Biochemist: What is the target, and where does the binder sit?

Structural biologist: It is a PemK/MazF family toxin from a type II toxin-antitoxin system of Chloroflexota. The site spans several strands and nearby loops, mixing hydrophobic and basic side chains. All structures and binding outcomes here are computed, not measured.

Biochemist: The target sequence is: MPSSRGDVILVPFPFSDLSATKVRPAVVISSAEYGAALPDLLLAAITSRVNRPGPFDLQLEDWLAAGLLFPSALKPVIATIDPARVVHTIGRLSERDLAAVDSILRRALDL

The starting binder is a nanobody: DVQLQASGGGSVQAGGSLRLSCVASQNIFRMYNMGWYRQVPGSQRERVALIDDDNTLYAGSVEGRFTISRDNAKNSIYLQMNNLKPEDSAVYYCRAVLSRTYWGQGTQVTVSS

A model of the two together, with the target as the first chain:
């Protein structure tokens, strides 16, 4: 099944040490129109480091229902990825969390 | 594929301690998450403890008594269980999340009054 905007996925995420790639959660932020036209997904990173939030980190309200295992936040770390690199889909953001993601991304990108 | 082998269960008197081990067939550094669950016959598996790179999380009934830990060099996670109670009696399973959820075969813990 193709990943869609709002899906919470596990992807390999690069570190400074490229000898081992960790699998980490991210949210698909690409639109259906984007996915129909282009091969890659756009995603934003998710972190469980929520006790020292950055200025554009978004605390997810419904993280448990989204399939996440710890209280988690969206980070303003945006990347493209080949869909073949999606390791697993663990859930979806709630409507209110996805609306909040839309808001924070508009602010981060000055849209 | 990930294979998980849990061990360290046994019988112990209430107030006693046990240490569970779970050895993975792959580098646990790569895992999104690992943890311990337990199951009493006729009930669903319940979460006991989870660990990732940054956090641990415990069920309220075991917090302060159980400690989860990880040793990447040995591809293992552990559960130190102190001050055991009869209600801790269960089969304990380790779990890993990577390409899917993987479960170990379980190890029996029996706590006598």
């Amino acid at each position: 099944m193709p990943s869609s905007r709002g899906d919470v996925i596990l992807v390999p995420f690069p570190f400074s040490d490229l000898s081992a790639t960790k699998v980490r959660p991210a949210v698909v932020i690409s639109s259906a129109e984007y996915g129909a036209a282009l091969p890659d997904l756009l995603l934003a990173a998710i972190t469980s480091r929520v006790n020292r939030p950055g200025p554009f980190d978004l605390q997810l309200e419904d993280w448990l229902a989204a399939g996440l295992l710890f209280p988690s936040a969206l980070k303003p770390v945006i990347a493209t990825i080949d869909p073949a690199r999606v390791v697993h889909t663990i859930g979806r953001l709630s409507e209110r969390d996805l609306a909040a993601v839309d808001s924070i991304l508009r602010r981060a990108l000055d849209l | 594929d990930v294979q998980l082998q849990a061990s360290g269960g046994g019988s112990v008197q209430a107030g006693g301690s046990l240490r569970l081990s779970c050895v993975a067939s792959q580098n646990i550094f790569r895992m999104y998450n690992m943890g311990w669950y337990r199951q009493v016959p006729g009930s669903q598996r319940e979460r006991v403890a989870l660990i990732d790179d940054d956090n641990t999380l415990y069920a309220g009934s075991v917090e302060g008594r159980f400690t989860i830990s990880r040793d990447n060099a040995k591809n293992s996670i552990y559960l130190q269980m102190n001050n055991l109670k009869p209600e801790d009696s269960a089969v304990y399973y380790c779990r890993a999340v990577l390409s899917r959820t993987y479960w170990g075969q379980g190890t029996q813990v029996t706590v006598s009054s």

Numbering runs sequentially along each chain, without an antibody scheme. What holds them together?

Structural biologist: The binder's CDR1 rests against target L10, K22, P25 and L69. Its CDR2 covers target F70, hydrogen-bonds to S48, and pairs aspartates with K22, R24 and R49. CDR3 touches target V23. Each variant is compared with the template, the best design so far.

Biochemist: Is the variant with L57F in CDR2 and R95I and L98T in CDR3 predicted to bind more strongly?

Structural biologist: No, it appears to bind more weakly. In the template, binder L57 lies against target F70, L98 meets target V23, and R95 grazes target L69. The variant has no reliable pose, so no single substitution can be blamed.

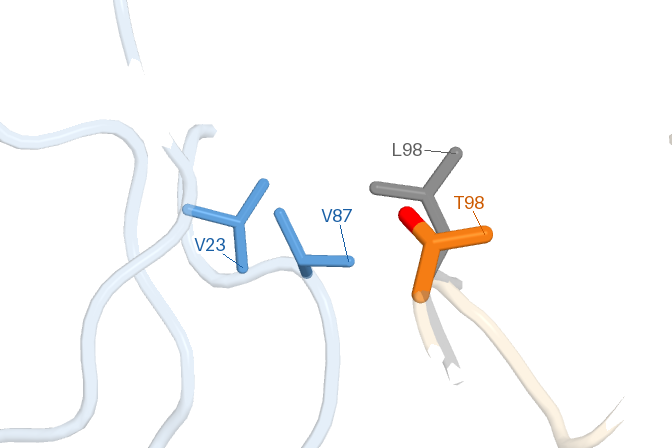
L98T near target V23 and V87, with the old side chain gray, the new one orange and target residues blue. Here and below, any dashes link polar atoms that lie close in one sampled model; the text goes by what most predictions agree on, which may be fewer bonds.

Biochemist: Does N33E, in CDR1, sacrifice predicted binding strength?

Structural biologist: Yes, it does. Both asparagine and glutamate contact target L69, so the contacts don't explain the loss. A charge beside that leucine may be costly to bury.

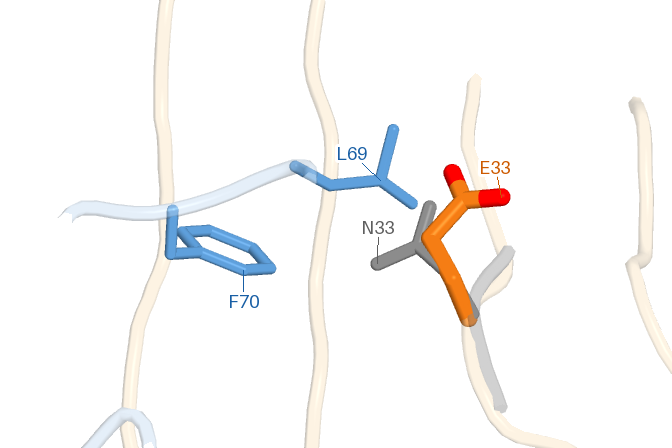
N33E with target L69 and F70.

Biochemist: Is the L57Y variant modelled as a tighter or a looser binder than the template?

Structural biologist: Looser. The leucine's contact with target F70 gives way to an uncertain pose. Both aromatics tried here appear in weaker variants, suggesting limited room, though only tyrosine comes alone.

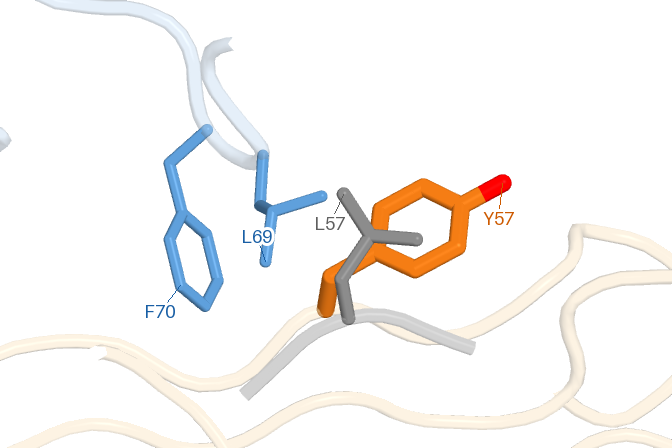
L57Y with target L69 and F70.

Biochemist: What would you anticipate from N33D?

Structural biologist: A decline in predicted binding, with no dependable pose. Aspartate is about the size of the asparagine that touches target L69, so, as with glutamate, I suspect the negative charge.

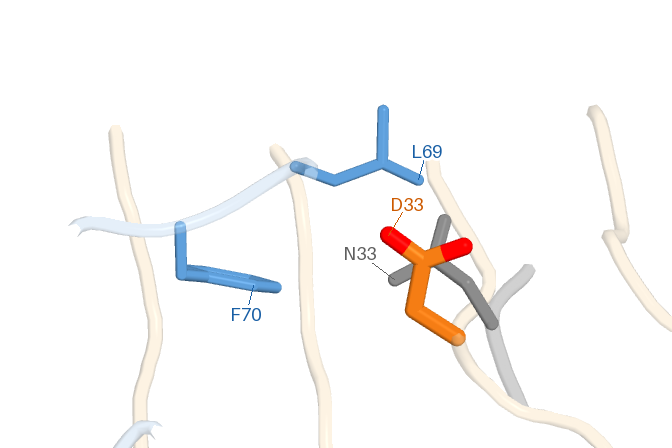
N33D with target L69 and F70.

Biochemist: Is L50F, in CDR2, predicted to strengthen binding?

Structural biologist: No, it appears comparable. Phenylalanine sits against target L69 and F70, which leucine only brushes. Binder R30 gains contact with target T21, and binder R47 with target L64 and the L69 backbone. But binder Y32 loses target L69 and L98 loses target V23, so the changes may cancel. The starting design remains the template.

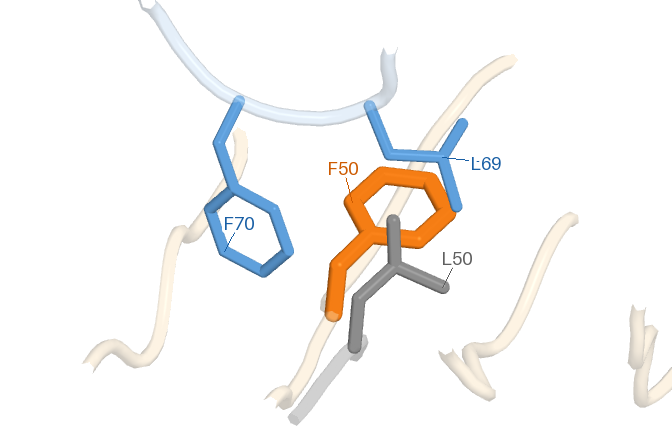
L50F with target L69 and F70.

Biochemist: Do M31F, D52S and S99Y, one in each CDR, sacrifice predicted strength?

Structural biologist: No, strength improves, and this becomes the template. Binder S99 hardly reaches target V87 and H88, whereas tyrosine lays its ring on target P12 and V23. M31 only skims target V23, while F31 hydrogen-bonds to target K22 through its backbone. S52 keeps the contact with target F70 but lacks the aspartate's hydrogen bond to S48.

Elsewhere, binder Y32 gains target V23 and loses its hydrogen bond to L69, while binder N33 and D53 lose packing. The added hydrophobic cover plausibly helps, but no substitution is isolated.

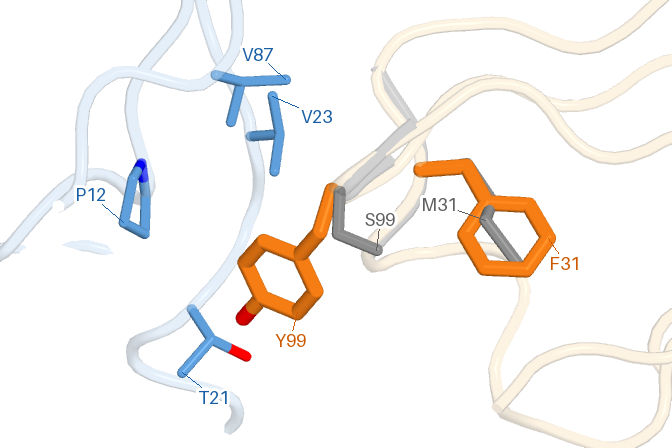
S99Y and M31F with target P12, T21, V23 and V87, the old binder laid onto the new pose.

Biochemist: With Y32F, N33L and L50V, is modelled binding tighter or looser?

Structural biologist: Much looser, and the binder cannot be placed reliably. In the template, Y32 covers target L10, V23 and P25, while L50 and, marginally, N33 touch target L69. All three replacements are hydrophobic, so that property alone seems insufficient here.

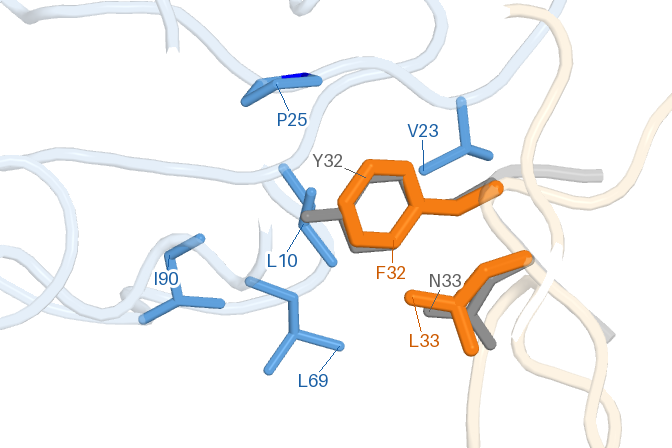
Y32F and N33L with target L10, V23, P25, L69 and I90.

Biochemist: What would you anticipate from F29E and N33Y in CDR1, with V97R in CDR3?

Structural biologist: A large predicted improvement, and all three are carried forward. Tyrosine at 33 spans target L69 and F70, where asparagine scarcely reaches L69. R97 rests on target L10, while valine has no lasting contact. Position 29 leaves target S19 and K22 to lie against F15, and its backbone hydrogen bond moves from K22 to R24.

The backbone of binder F31 makes the same switch, and D53 loses its salt bridge to target K22 while pairing with R24. Binder R30 gains target T21, and Y32 gives up V23. CDR1 seems to reseat itself, so the gain belongs to the set.

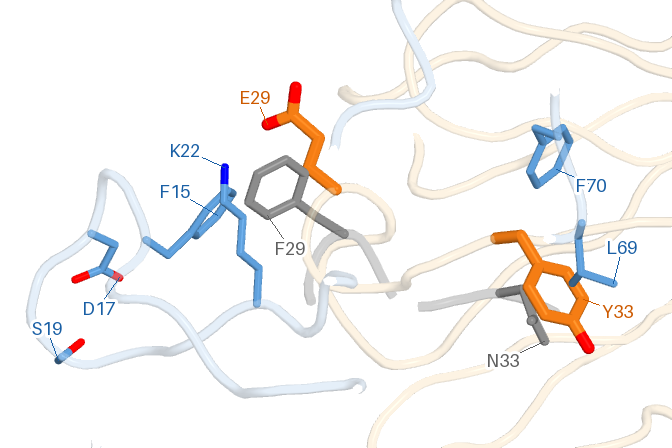
F29E and N33Y with target F15, D17, S19, K22, L69 and F70.

Biochemist: Is the CDR2 variant S52I, D53Y, D54S predicted to bind more strongly?

Structural biologist: No, it appears far weaker, with no trustworthy pose. In the template, S52 hydrogen-bonds to target S48 and touches F70, while D53 and D54 form salt bridges with target R24 and R49. Removing a hydroxyl and both charges probably leaves this polar patch poorly matched.

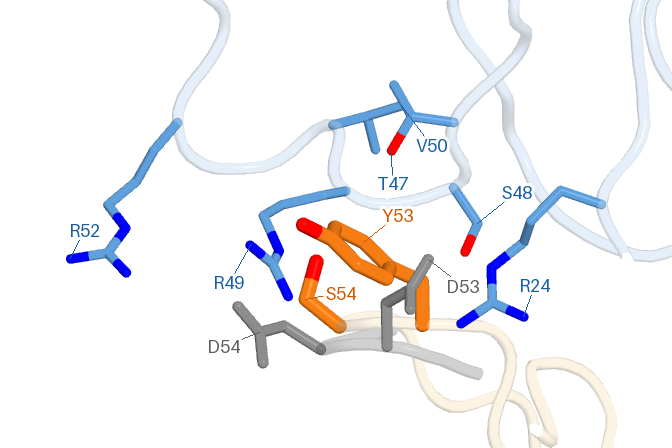
D53Y and D54S with target R24, T47, S48, R49, V50 and R52, the variant laid onto the template's pose.

Biochemist: Does F31D, in CDR1, cost predicted strength?

Structural biologist: Yes, a great deal, and the pose becomes uncertain. Binder F31 holds target R24 through its backbone, which aspartate could also do, so the contacts leave this unexplained. Perhaps the ring supports the loop's shape.

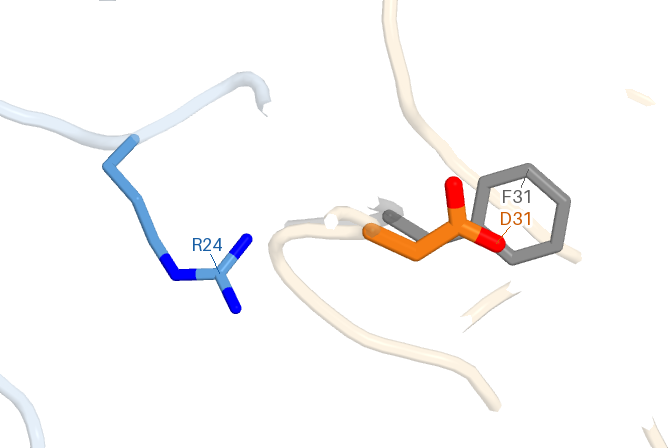
F31D with target R24, the variant laid onto the template's pose.

Biochemist: Do E29Y, I51G and D53L make a tighter or a looser binder in the predictions?

Structural biologist: Far looser, without a convincing pose. Template E29 meets target F15 and R24, D53 pairs with R24, and I51 just grazes target F70. Leucine cannot make that salt bridge, and glycine may loosen CDR2, but their effects can't be separated from the tyrosine's.

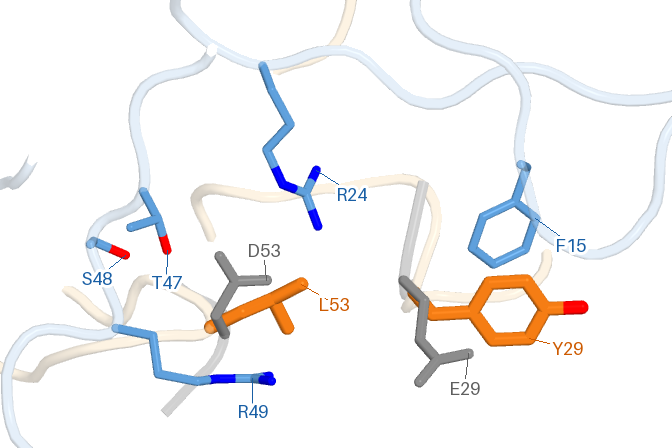
E29Y and D53L with target F15, R24, T47, S48 and R49, the variant laid onto the template's pose.

Biochemist: What would you expect from R30Y and Y33G, together with N55R in CDR2?

Structural biologist: A steep predicted decline, and the pose shifts. Binder R30 lies along target F15, T21 and K22 and hydrogen-bonds to the T21 and V23 backbones; tyrosine keeps only contact with T21. Glycine at 33 loses target F70 and nearly all of L69. R55 preserves the asparagine's contacts with target S48, F70 and P71.

Binder Y32 picks up target L68 and L69, but E29 loses target F15, and both E29 and F31 release target R24. The damage therefore seems centered on CDR1.

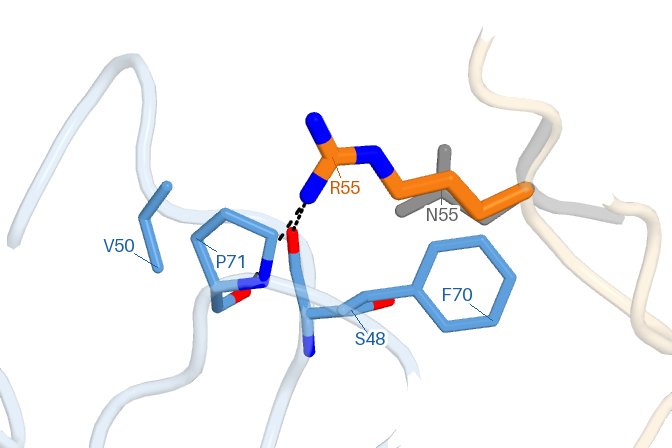
N55R with target S48, V50, F70 and P71, the old binder laid onto the new pose.

Biochemist: Are N27Q and E29Q in CDR1, with R97F, predicted to strengthen binding?

Structural biologist: No, binding appears much weaker, and no pose is dependable. Template N27 and E29 both touch target F15, and R97 touches target L10. The glutamines are conservative, but one removes a negative charge near a basic patch, and phenylalanine replaces a flexible chain with a rigid ring. Any of the three could matter.

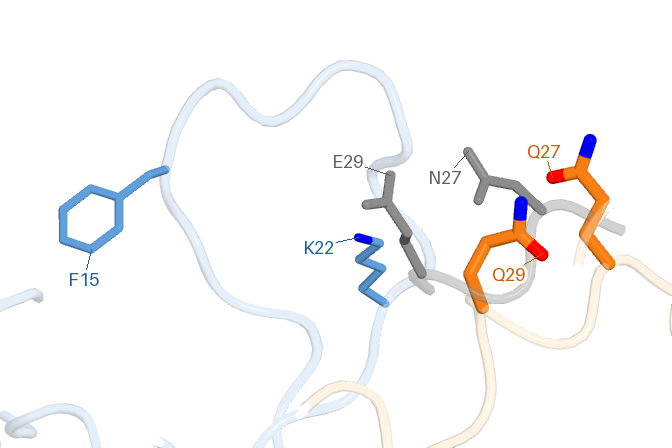
E29Q and N27Q with target F15 and K22.

Biochemist: Do E29I, R30H and L50K sacrifice predicted strength?

Structural biologist: Yes, severely, leaving the binder's position unresolved. The first two alter the CDR1 stretch that grips target F15 and T21 through R24. The third puts a charge where binder L50 meets target F70. Either disruption is a plausible cause.

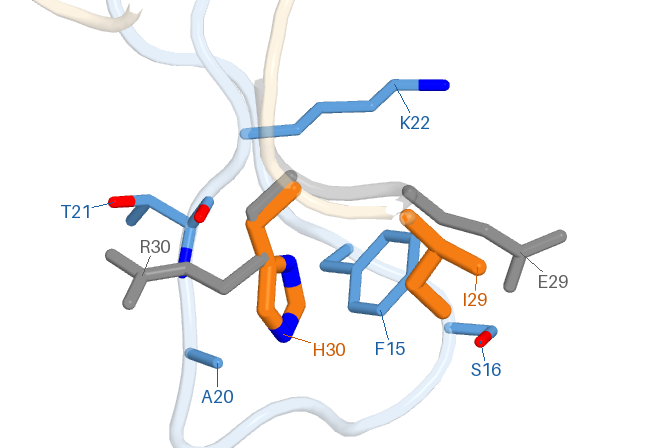
R30H and E29I with target F15, S16, A20, T21 and K22, the variant laid onto the template's pose.

Biochemist: Is the R97A variant modelled as tighter or looser?

Structural biologist: Looser. Arginine reaches target L10, while alanine, like the original valine, makes no steady contact. This substitution comes alone, so it shows that arginine contributes, probably through its length, since it forms no salt bridge with the target.

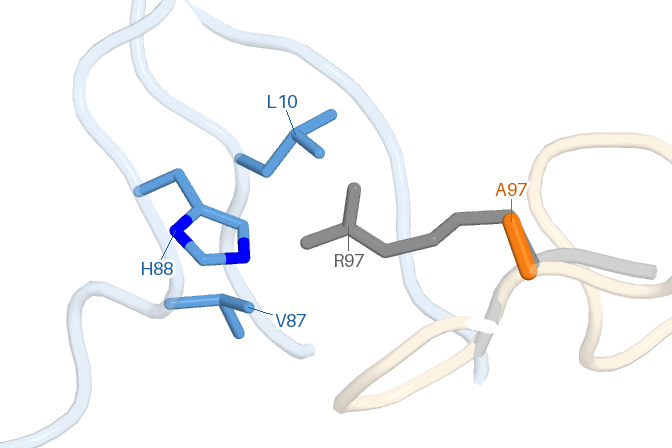
R97A with target L10, V87 and H88.

Biochemist: What would you anticipate from L57V?

Structural biologist: An improvement in predicted binding, so valine is kept. It contacts target F70 just as leucine does, while binder D54 loses its salt bridge to target R49 and N55 loses contact with F70. Those changes don't account for the gain. A smaller side chain may simply fit better, which agrees with the phenylalanine and tyrosine results.

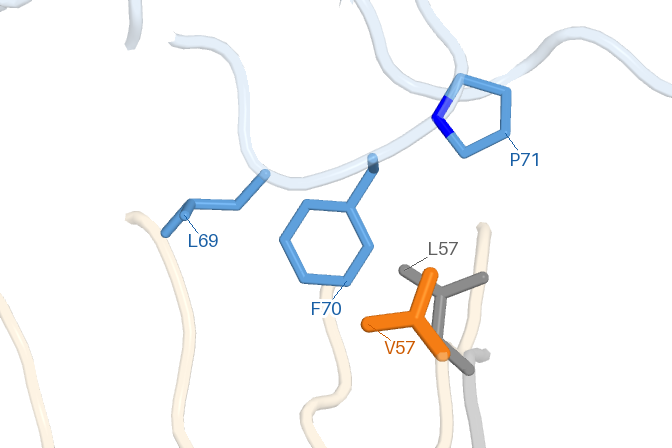
L57V with target L69, F70 and P71.

Biochemist: Which design is best overall?

Structural biologist: That one, carrying F29E, M31F, N33Y, D52S, L57V, V97R and S99Y. It is predicted to bind far better than the start, with a confidently modelled interface.

Its sequence is: DVQLQASGGGSVQAGGSLRLSCVASQNIERFYYMGWYRQVPGSQRERVALISDDNTVYAGSVEGRFTISRDNAKNSIYLQMNNLKPEDSAVYYCRARLYRTYWGQGTQVTVSS

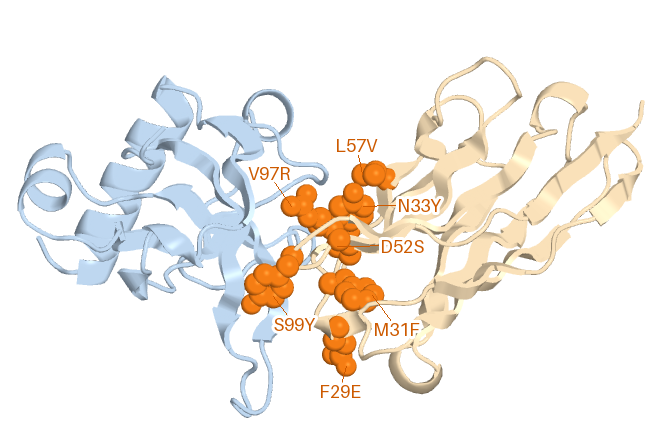
The final complex, with the target pale blue, the binder pale orange and side chains differing from the start as orange spheres.

Biochemist: So what does this target want from a binder?

Structural biologist: The predictions favor a CDR1 whose backbone hydrogen-bonds to target V23 and R24, with E29 and R30 against target F15 and phenylalanine at 31. They favor hydrophobic cover too: binder Y32 on target L10 and P25, Y33 and L50 on L69 and F70, and L98 and Y99 around V23. Position 97 prefers a side chain long enough to reach target L10, and 57 a compact hydrophobic one beside target F70.

On the polar side, the favored design has a small hydrogen-bonding residue at 52 for target S48 and an acid at 53 for target R24, while the salt bridge from 54 appears dispensable. Many of these preferences rest on grouped substitutions. The clearest things to avoid, each predicted to weaken binding on its own, are acids at 33, aspartate at 31, tyrosine at 57 and alanine at 97.